Target, a bacterial endoribonuclease L-PSP family protein: MLEGTIEEQTHQVMKNLHRVLGKEGIEFKNVVKATIYLTDMSHYSTVSEIYGSYFQEPYPAREAVCVKELPLGARVEISLIASK

Starting antibody Fv, numbered sequentially along each chain: VH: QVQLVESGGGVVRPGRSLRLSCAASGFTLSSHDMNWVRQAPGKGLEWVAYIDSDGDDKYYRDSVKGRFTISRDDSKNTLYLQMNSLRTEDTAVYYCARERRYYSSSYNYYYIIDVWGLGTTVTVSS VL: DIVMTQSPLSLSVTPGEPASISCRSSQSENNPNPVLLVDWYLQKPGHSPQLLIYLTKFRFSGVPDRFSGSGSGTEYTLKISRVEAEDVGVYYCMQDFHMPATFGQGTKLEIK

Co-folded model of the target and the binder:
């Protein structure tokens, strides 16, 4: 299970995504779609605000869904699709 | 308990080679990305090299690329830095540094440098 | 490479008083949105560096709550609400959000 507040966990997720994309030469500006997975919709505004701080116009297409659970007890996961 | 101990430093002339070792104890090296960071006398910290936990990805600062090679032997719980063609500007204390690996689902990992070794001194002088 | 510039380079503080250390990042002309995450380290005299703050504002395990981090864009700050004698050493900011990882030049904190 991840430690820390939902805020900390969201920043951790974004840092990991940036490192993974960077290994492929891809930057956040190349992201075209993001899916935010939550286990509790009460976290939506906090997670959404933090997620958005990593992007600028034009923003990726975004959707958020609440799921019953995520692997390893995670409370937030973010999936990105990038082009080029 | 968790500890990193570097060895293999010394005084060498320019153009020579040294191999640094970093012995890990209190944790399994194979679960962690690792770094070398150096500190010239009276100066600040400077990142040198990185290797991921699988050994597949290696990165170097430009000034050492082609001369230094980072490697790991997880069966010996040991990290290495092979330093060839040494220059006077390579004079420093060399630290190995562990990244804390944070396992969330199958999608992402989180990294911070959380453990530093004791350091080993390399002096390159003519 | 992202250059991290610390200010001040030296700081002398009376015990019990606050201290503040700034770290400014260079951003390339090719990155107009300077998203960055900064870590802070303390190197006590004669010791290896130790992590204080990660992801700009989160205290590492065992770090007293008198330490706090903040910042965004190109400006990042470490604050100590009440300096104690054990806080003496050199403080470094670091970023590894963009490769290669780069450190600030360090801020030496002394007790007045």
């Amino acid at each position: 299970m991840l430690e820390g507040t939902i805020e900390e966990q969201t920043h951790q997720v974004m840092k990991n995504l940036h490192r993974v994309l960077g290994k492929e030469g891809i930057e956040f500006k190349n992201v075209v779609k993001a899916t935010i997975y939550l286990t509790d919709m009460s976290h939506y505004s906090t997670v959404s605000e933090i997620y958005g701080s990593y992007f600028q116009e034009p923003y990726p297409a975004r959707e958020a869904v609440c799921v019953k659970e995520l692997p390893l007890g995670a409370r937030v996961e973010i999936s990105l699709i990038a082009s080029k | 308990q968790v500890q990193l101990v570097e060895s293999g430093g010394g005084v060498v002339r320019p153009g020579r080679s040294l191999r640094l070792s970093c012995a890990a104890s209190g944790f399994t090296l194979s679960s962690h990305d690792m770094n070398w960071v150096r500190q010239a006398p009276g100066k600040g910290l400077e990142w040198v090299a990185y290797i991921d936990s699988d050994g597949d990805d290696k990165y170097y600062r430009d000034s050492v690329k082609g001369r230094f090679t980072i490697s790991r032997d997880d069966s010996k719980n040991t990290l290495y830095l092979q330093m060839n063609s040494l220059r006077t500007e390579d004079t420093a204390v060399y630290y190995c540094a562990r990244e804390r690996r944070y396992y969330s689902s199958s999608y992402n990992y989180y990294y911070i440098i959380d453990v530093w070794g004791l350091g080993t001194t390399v002096t390159v002088s003519s | 490479d992202i250059v991290m510039t610390q200010s001040p380079l030296s700081l002398s503080v009376t015990p019990g008083e606050p201290a503040s250390i700034s770290c400014r990042s260079s951003q390339s002309e090719n990155n107009p949105n300077p998203v960055l995450l900064v870590d802070w380290y303390l190197q006590k005299p004669g010791h290896s560096p130790q992590l204080l703050i990660y992801l700009t504002k989160f205290r590492f395990s065992g770090v007293p709550d008198r330490f706090s981090g903040s910042g965004s864009g190109t400006e990042y700050t470490l604050k100590i609400s009440r300096v104690e004698a054990e806080d003496v050493g050199v403080y470094y900011c670091m970023q590894d959000f963009h490769m290669p990882a780069t450190f600030g030049q360090g801020t030496k904190l002394e007790i007045k």

All structures and outcomes here are computed predictions, and none has been confirmed by experiment.

Problem 1. The starting antibody is the baseline. What do VH Y110D in CDR-H3 and VL F97L in CDR-L3 do together?

Solution. The design is less likely to bind, by the model, so the baseline stays. VH Y110 rests on target Q12, while VL F97 lies against target K15, H18 and Y54. The new design cannot be placed reliably. Losing aromatic surface may be the cause, but neither substitution can be blamed alone.

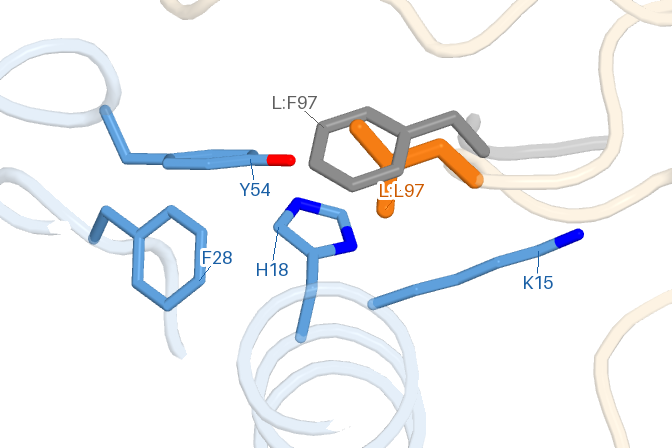
VL F97L is shown with target K15, H18, F28 and Y54, with the old side chain gray, the new one orange and the target's residues blue. In every panel, a dashed line is a polar contact in that particular model; some don't hold up in repeat predictions, and the text doesn't count them.

Problem 2. How do VH R101D and Y103F, both in CDR-H3, fare?

Solution. The model finds binding more likely, and both join the baseline. VH position 101 has no lasting target contact with either charge. VH Y103 grazes target L2 and L72, whereas phenylalanine, lacking the hydroxyl, grazes only L72. These contacts do not explain the gain.

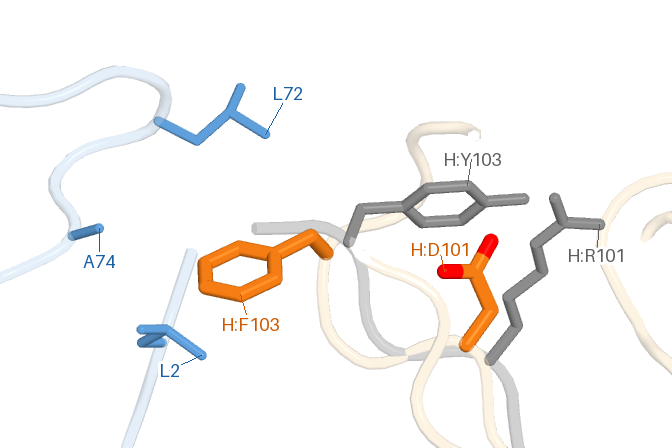
VH Y103F and R101D are shown with target L2, L72 and A74.

Problem 3. What follows from VH S105I and Y111D in CDR-H3?

Solution. Predicted binding becomes far less likely, and both are dropped. VH S105 has no stable partner in the baseline, but VH Y111 lies against target N16 and R19 and makes a backbone hydrogen bond to K15. No dependable pose emerges afterward, so the effects of the bulkier isoleucine and the charged aspartate remain unresolved.

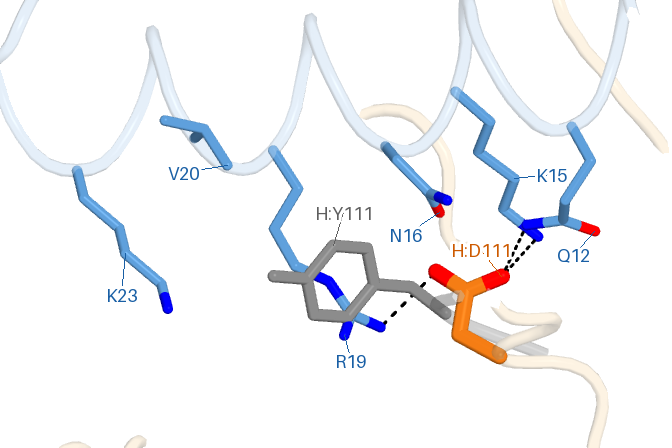
VH Y111D is shown with target Q12, K15, N16 and R19.

Problem 4. Does moving a branch point matter, as in VL L55I in CDR-L2?

Solution. By the model, the design is less likely to bind, so leucine stays. Leucine touches target Q12, while isoleucine also reaches H11, and VH Y110 gains a backbone hydrogen bond to target Q12. The added contacts leave the loss unexplained, though branching nearer the backbone may fit less comfortably.

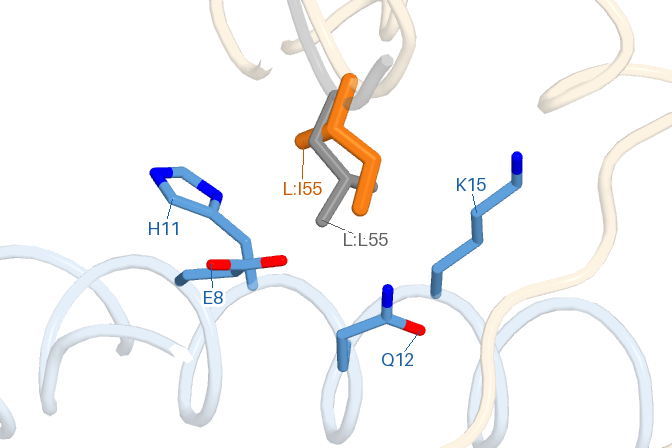
VL L55I appears with target E8, H11, Q12 and K15.

Problem 5. What happens with VL D96T in CDR-L3?

Solution. The model makes this design far less likely to bind, and aspartate is retained. VL D96 forms salt bridges with target K15 and R19. Neutral threonine cannot supply that charge pairing, which may be why the antibody has no convincing placement.

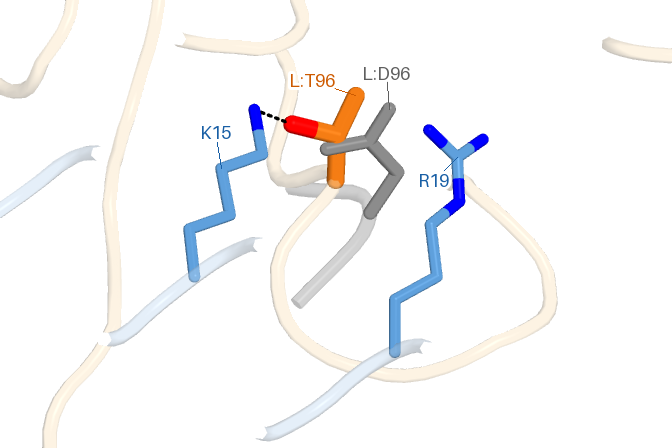
VL D96T appears with target K15 and R19.

Problem 6. What does the charge reversal VH D57R in CDR-H2 do?

Solution. Binding is about as likely as before in the model, and the baseline is unchanged. Aspartate only brushes target K23. Arginine lies along it and forms a salt bridge with target E24, while VH D33 and VL D39 gain salt bridges to target K15 and K23, respectively. This position appears to tolerate either charge.

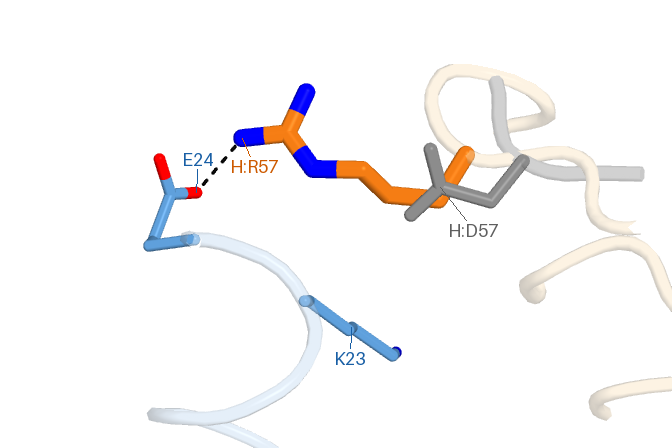
VH D57R is drawn with target K23 and E24.

Problem 7. How does VH Y102E in CDR-H3 fare alongside VL D96L in CDR-L3?

Solution. The pair leaves the antibody far less likely to bind, by the model, and is discarded. VH Y102 only skims target Q12, whereas VL D96 pairs with target K15 and R19. The new pose is uncertain. Losing aspartate is a plausible cause, given VL D96T, but VH Y102E may contribute.

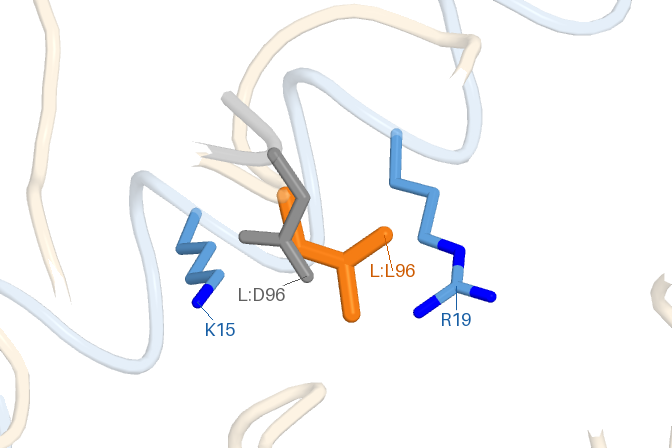
VL D96L is drawn with target K15 and R19.

Problem 8. What is the effect of VL F58N in CDR-L2?

Solution. The modelled design is less likely to bind, so phenylalanine remains. Its ring spans target E7 and E8, while asparagine reaches only E8. A broad nonpolar face probably covers the carbon portions of these helical glutamates better than a small amide does.

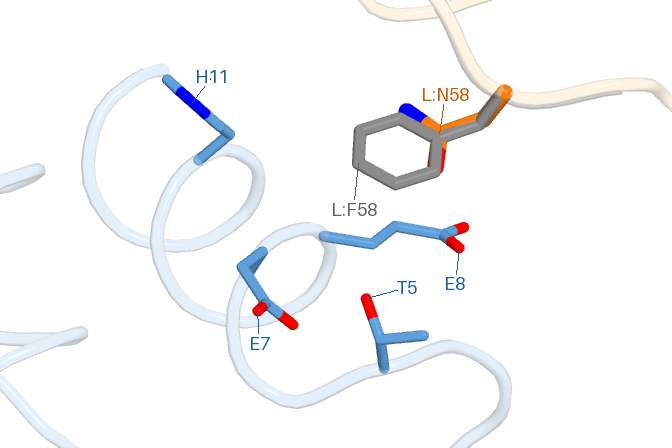
VL F58N is shown with target T5, E7, E8 and H11.

Problem 9. What comes of enlarging a CDR-L3 side chain through VL A101F?

Solution. This design is more likely to bind, by the model, and becomes the baseline. Alanine makes no persistent contact, but phenylalanine reaches target R19, plausibly because an aromatic face suits arginine's flat, charged group. VH Y50 also gains packing and a hydrogen bond with target K23, and VL L55 meets target K15.

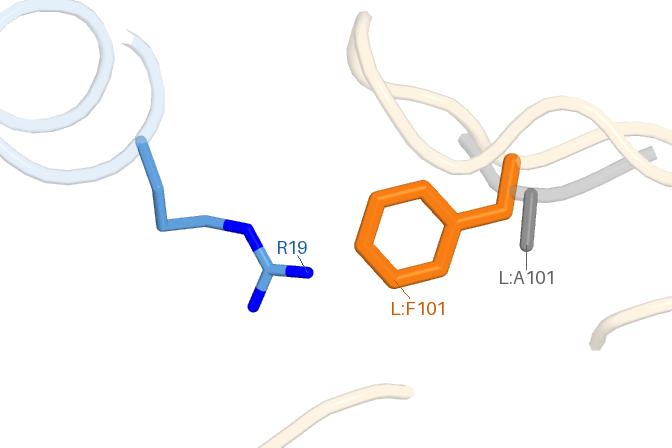
VL A101F is shown with target R19.

Problem 10. How does VL D96E in CDR-L3 compare with the baseline?

Solution. Binding is predicted to be far less likely, and aspartate stays. In this baseline it pairs with target K15, while glutamate forms salt bridges with both K15 and R19. However, VH Y50 loses its packing against target K23, and VL F58 leaves target H11. The longer side chain may shift the interface, suggesting that reach matters as well as charge.

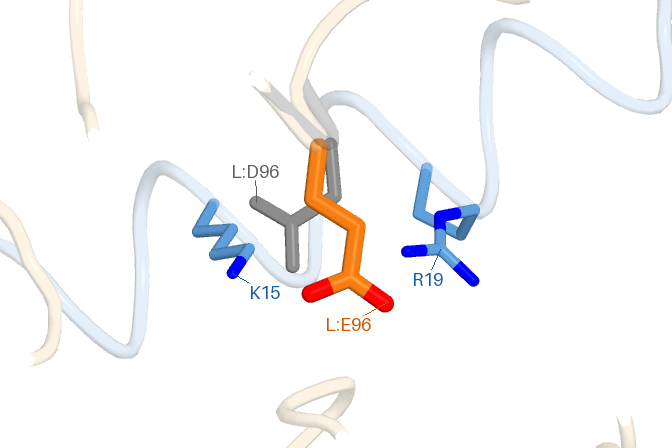
VL D96E appears with target K15 and R19.

Problem 11. What happens when VH Y109F removes a hydroxyl from CDR-H3?

Solution. The model finds the design about equally likely to bind, so the baseline keeps tyrosine. VH Y109 touches target N16 and makes backbone hydrogen bonds to Q12 and N16. Phenylalanine merely grazes Q12. The contacts do not explain why this costs so little.

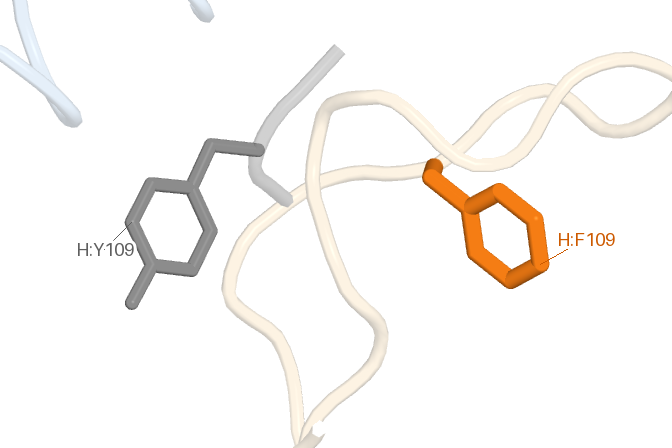
VH Y109F is shown with the old binder laid onto the new pose and no target residue close enough to draw.

Problem 12. What do VH Y107N in CDR-H3 and VL F58L in CDR-L2 do together?

Solution. They make binding less likely in the model, and neither is kept. VH Y107 rests on target L2 and L72, which asparagine only brushes. VL F58 covers target E7, E8 and H11, but leucine retains only E8. Despite new packing elsewhere, hydrogen bonds to target E8 and Q56 disappear. The result echoes VL F58N, although either lost ring could matter.

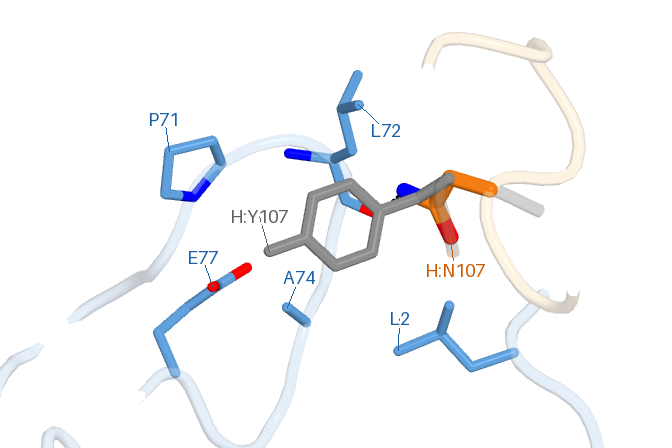
VH Y107N appears with target L2, P71, L72, A74 and E77.

Problem 13. What comes of shrinking a CDR-H3 side chain through VH Y111S?

Solution. By the model, binding becomes more likely, and serine enters the baseline. It gives up tyrosine's packing against target N16 and R19 but keeps the backbone hydrogen bond to K15, settles against that lysine and hydrogen-bonds to N16. A small polar group seems to suit this stretch of helix. The earlier aspartate differs in being charged and in arriving with VH S105I.

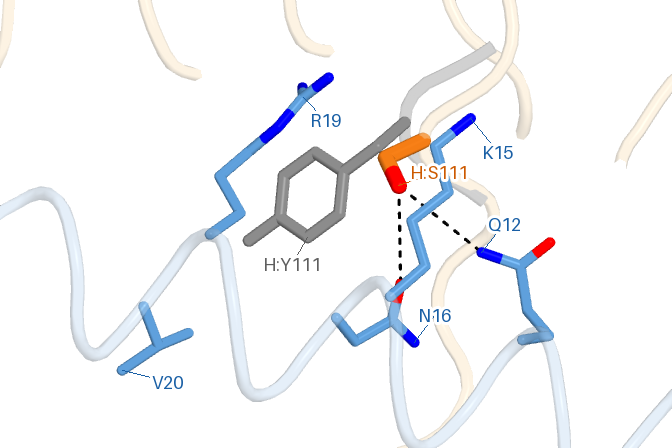
VH Y111S is drawn with target Q12, K15, N16 and R19.

Problem 14. How does VL H98Y in CDR-L3 fare?

Solution. The antibody is more likely to bind, according to the model, and tyrosine is carried forward. Both rings lie against target H18. Elsewhere, VH Y59, VH Y102 and VL L55 gain contact with target K23, L2 and H11, respectively, while VH Y109 loses its backbone hydrogen bond to target Q12. The benefit may come from this wider adjustment.

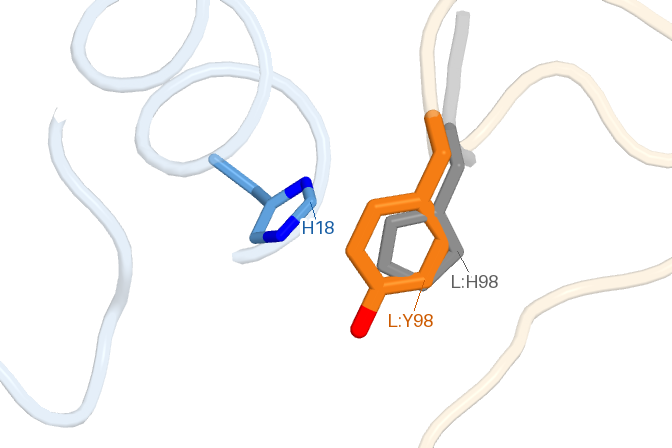
VL H98Y is drawn with target H18.

Problem 15. What is the effect of VH S111A in CDR-H3?

Solution. The model judges binding less likely, so serine stays. Alanine preserves the packing and backbone hydrogen bond with target K15, but loses the hydrogen bond that serine makes to target Q12 in this baseline. VH Y59 and VL L55 also lose contact with target K23 and H11, respectively. The hydroxyl appears to offer something beyond small size.

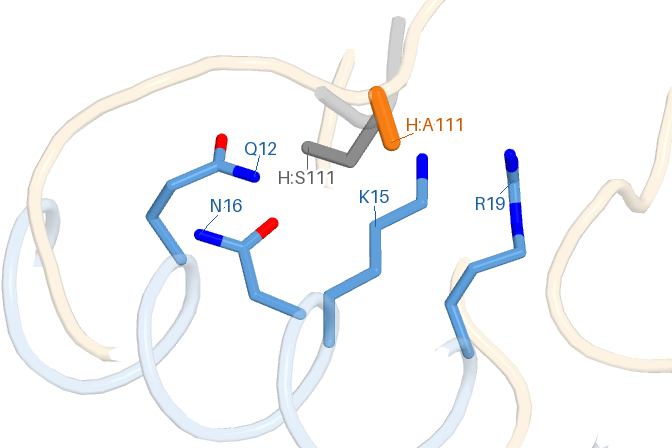
VH S111A is shown with target Q12, K15, N16 and R19.

The best design carries VH R101D, Y103F and Y111S with VL H98Y and A101F. By the model, it is far more likely to bind than the starting antibody, and its interface is predicted with confidence.

Its sequence: VH: QVQLVESGGGVVRPGRSLRLSCAASGFTLSSHDMNWVRQAPGKGLEWVAYIDSDGDDKYYRDSVKGRFTISRDDSKNTLYLQMNSLRTEDTAVYYCARERDYFSSSYNYYSIIDVWGLGTTVTVSS VL: DIVMTQSPLSLSVTPGEPASISCRSSQSENNPNPVLLVDWYLQKPGHSPQLLIYLTKFRFSGVPDRFSGSGSGTEYTLKISRVEAEDVGVYYCMQDFYMPFTFGQGTKLEIK

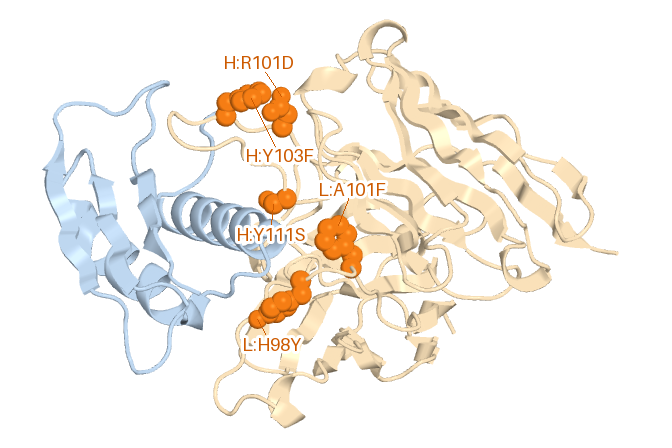
The whole final complex is shown with the target pale blue, the binder pale orange and the side chains that differ from the start as orange spheres.

Against this target, the predictions favor acidic side chains facing its basic helical residues. VL D39 and D96 pair with target K15, VH D33 and E99 with target R19, and VH D52 and D57 with target K23, although VH position 57 also tolerates arginine.

They also favor aromatic rings around those charges: VL F58 over target E7, E8 and H11, VL F97 and Y98 at target H18, and VL F101 on target R19. Near target Q12 and K15, the preferred choices are leucine at VL position 55 and a small, hydrogen-bonding serine at VH position 111.

The clearest predicted liability is replacing VL D96, even with glutamate. The predictions also discourage shrinking VL F58 and, less certainly because the evidence comes from paired substitutions, removing the rings of VL F97, VH Y107 or VH Y110.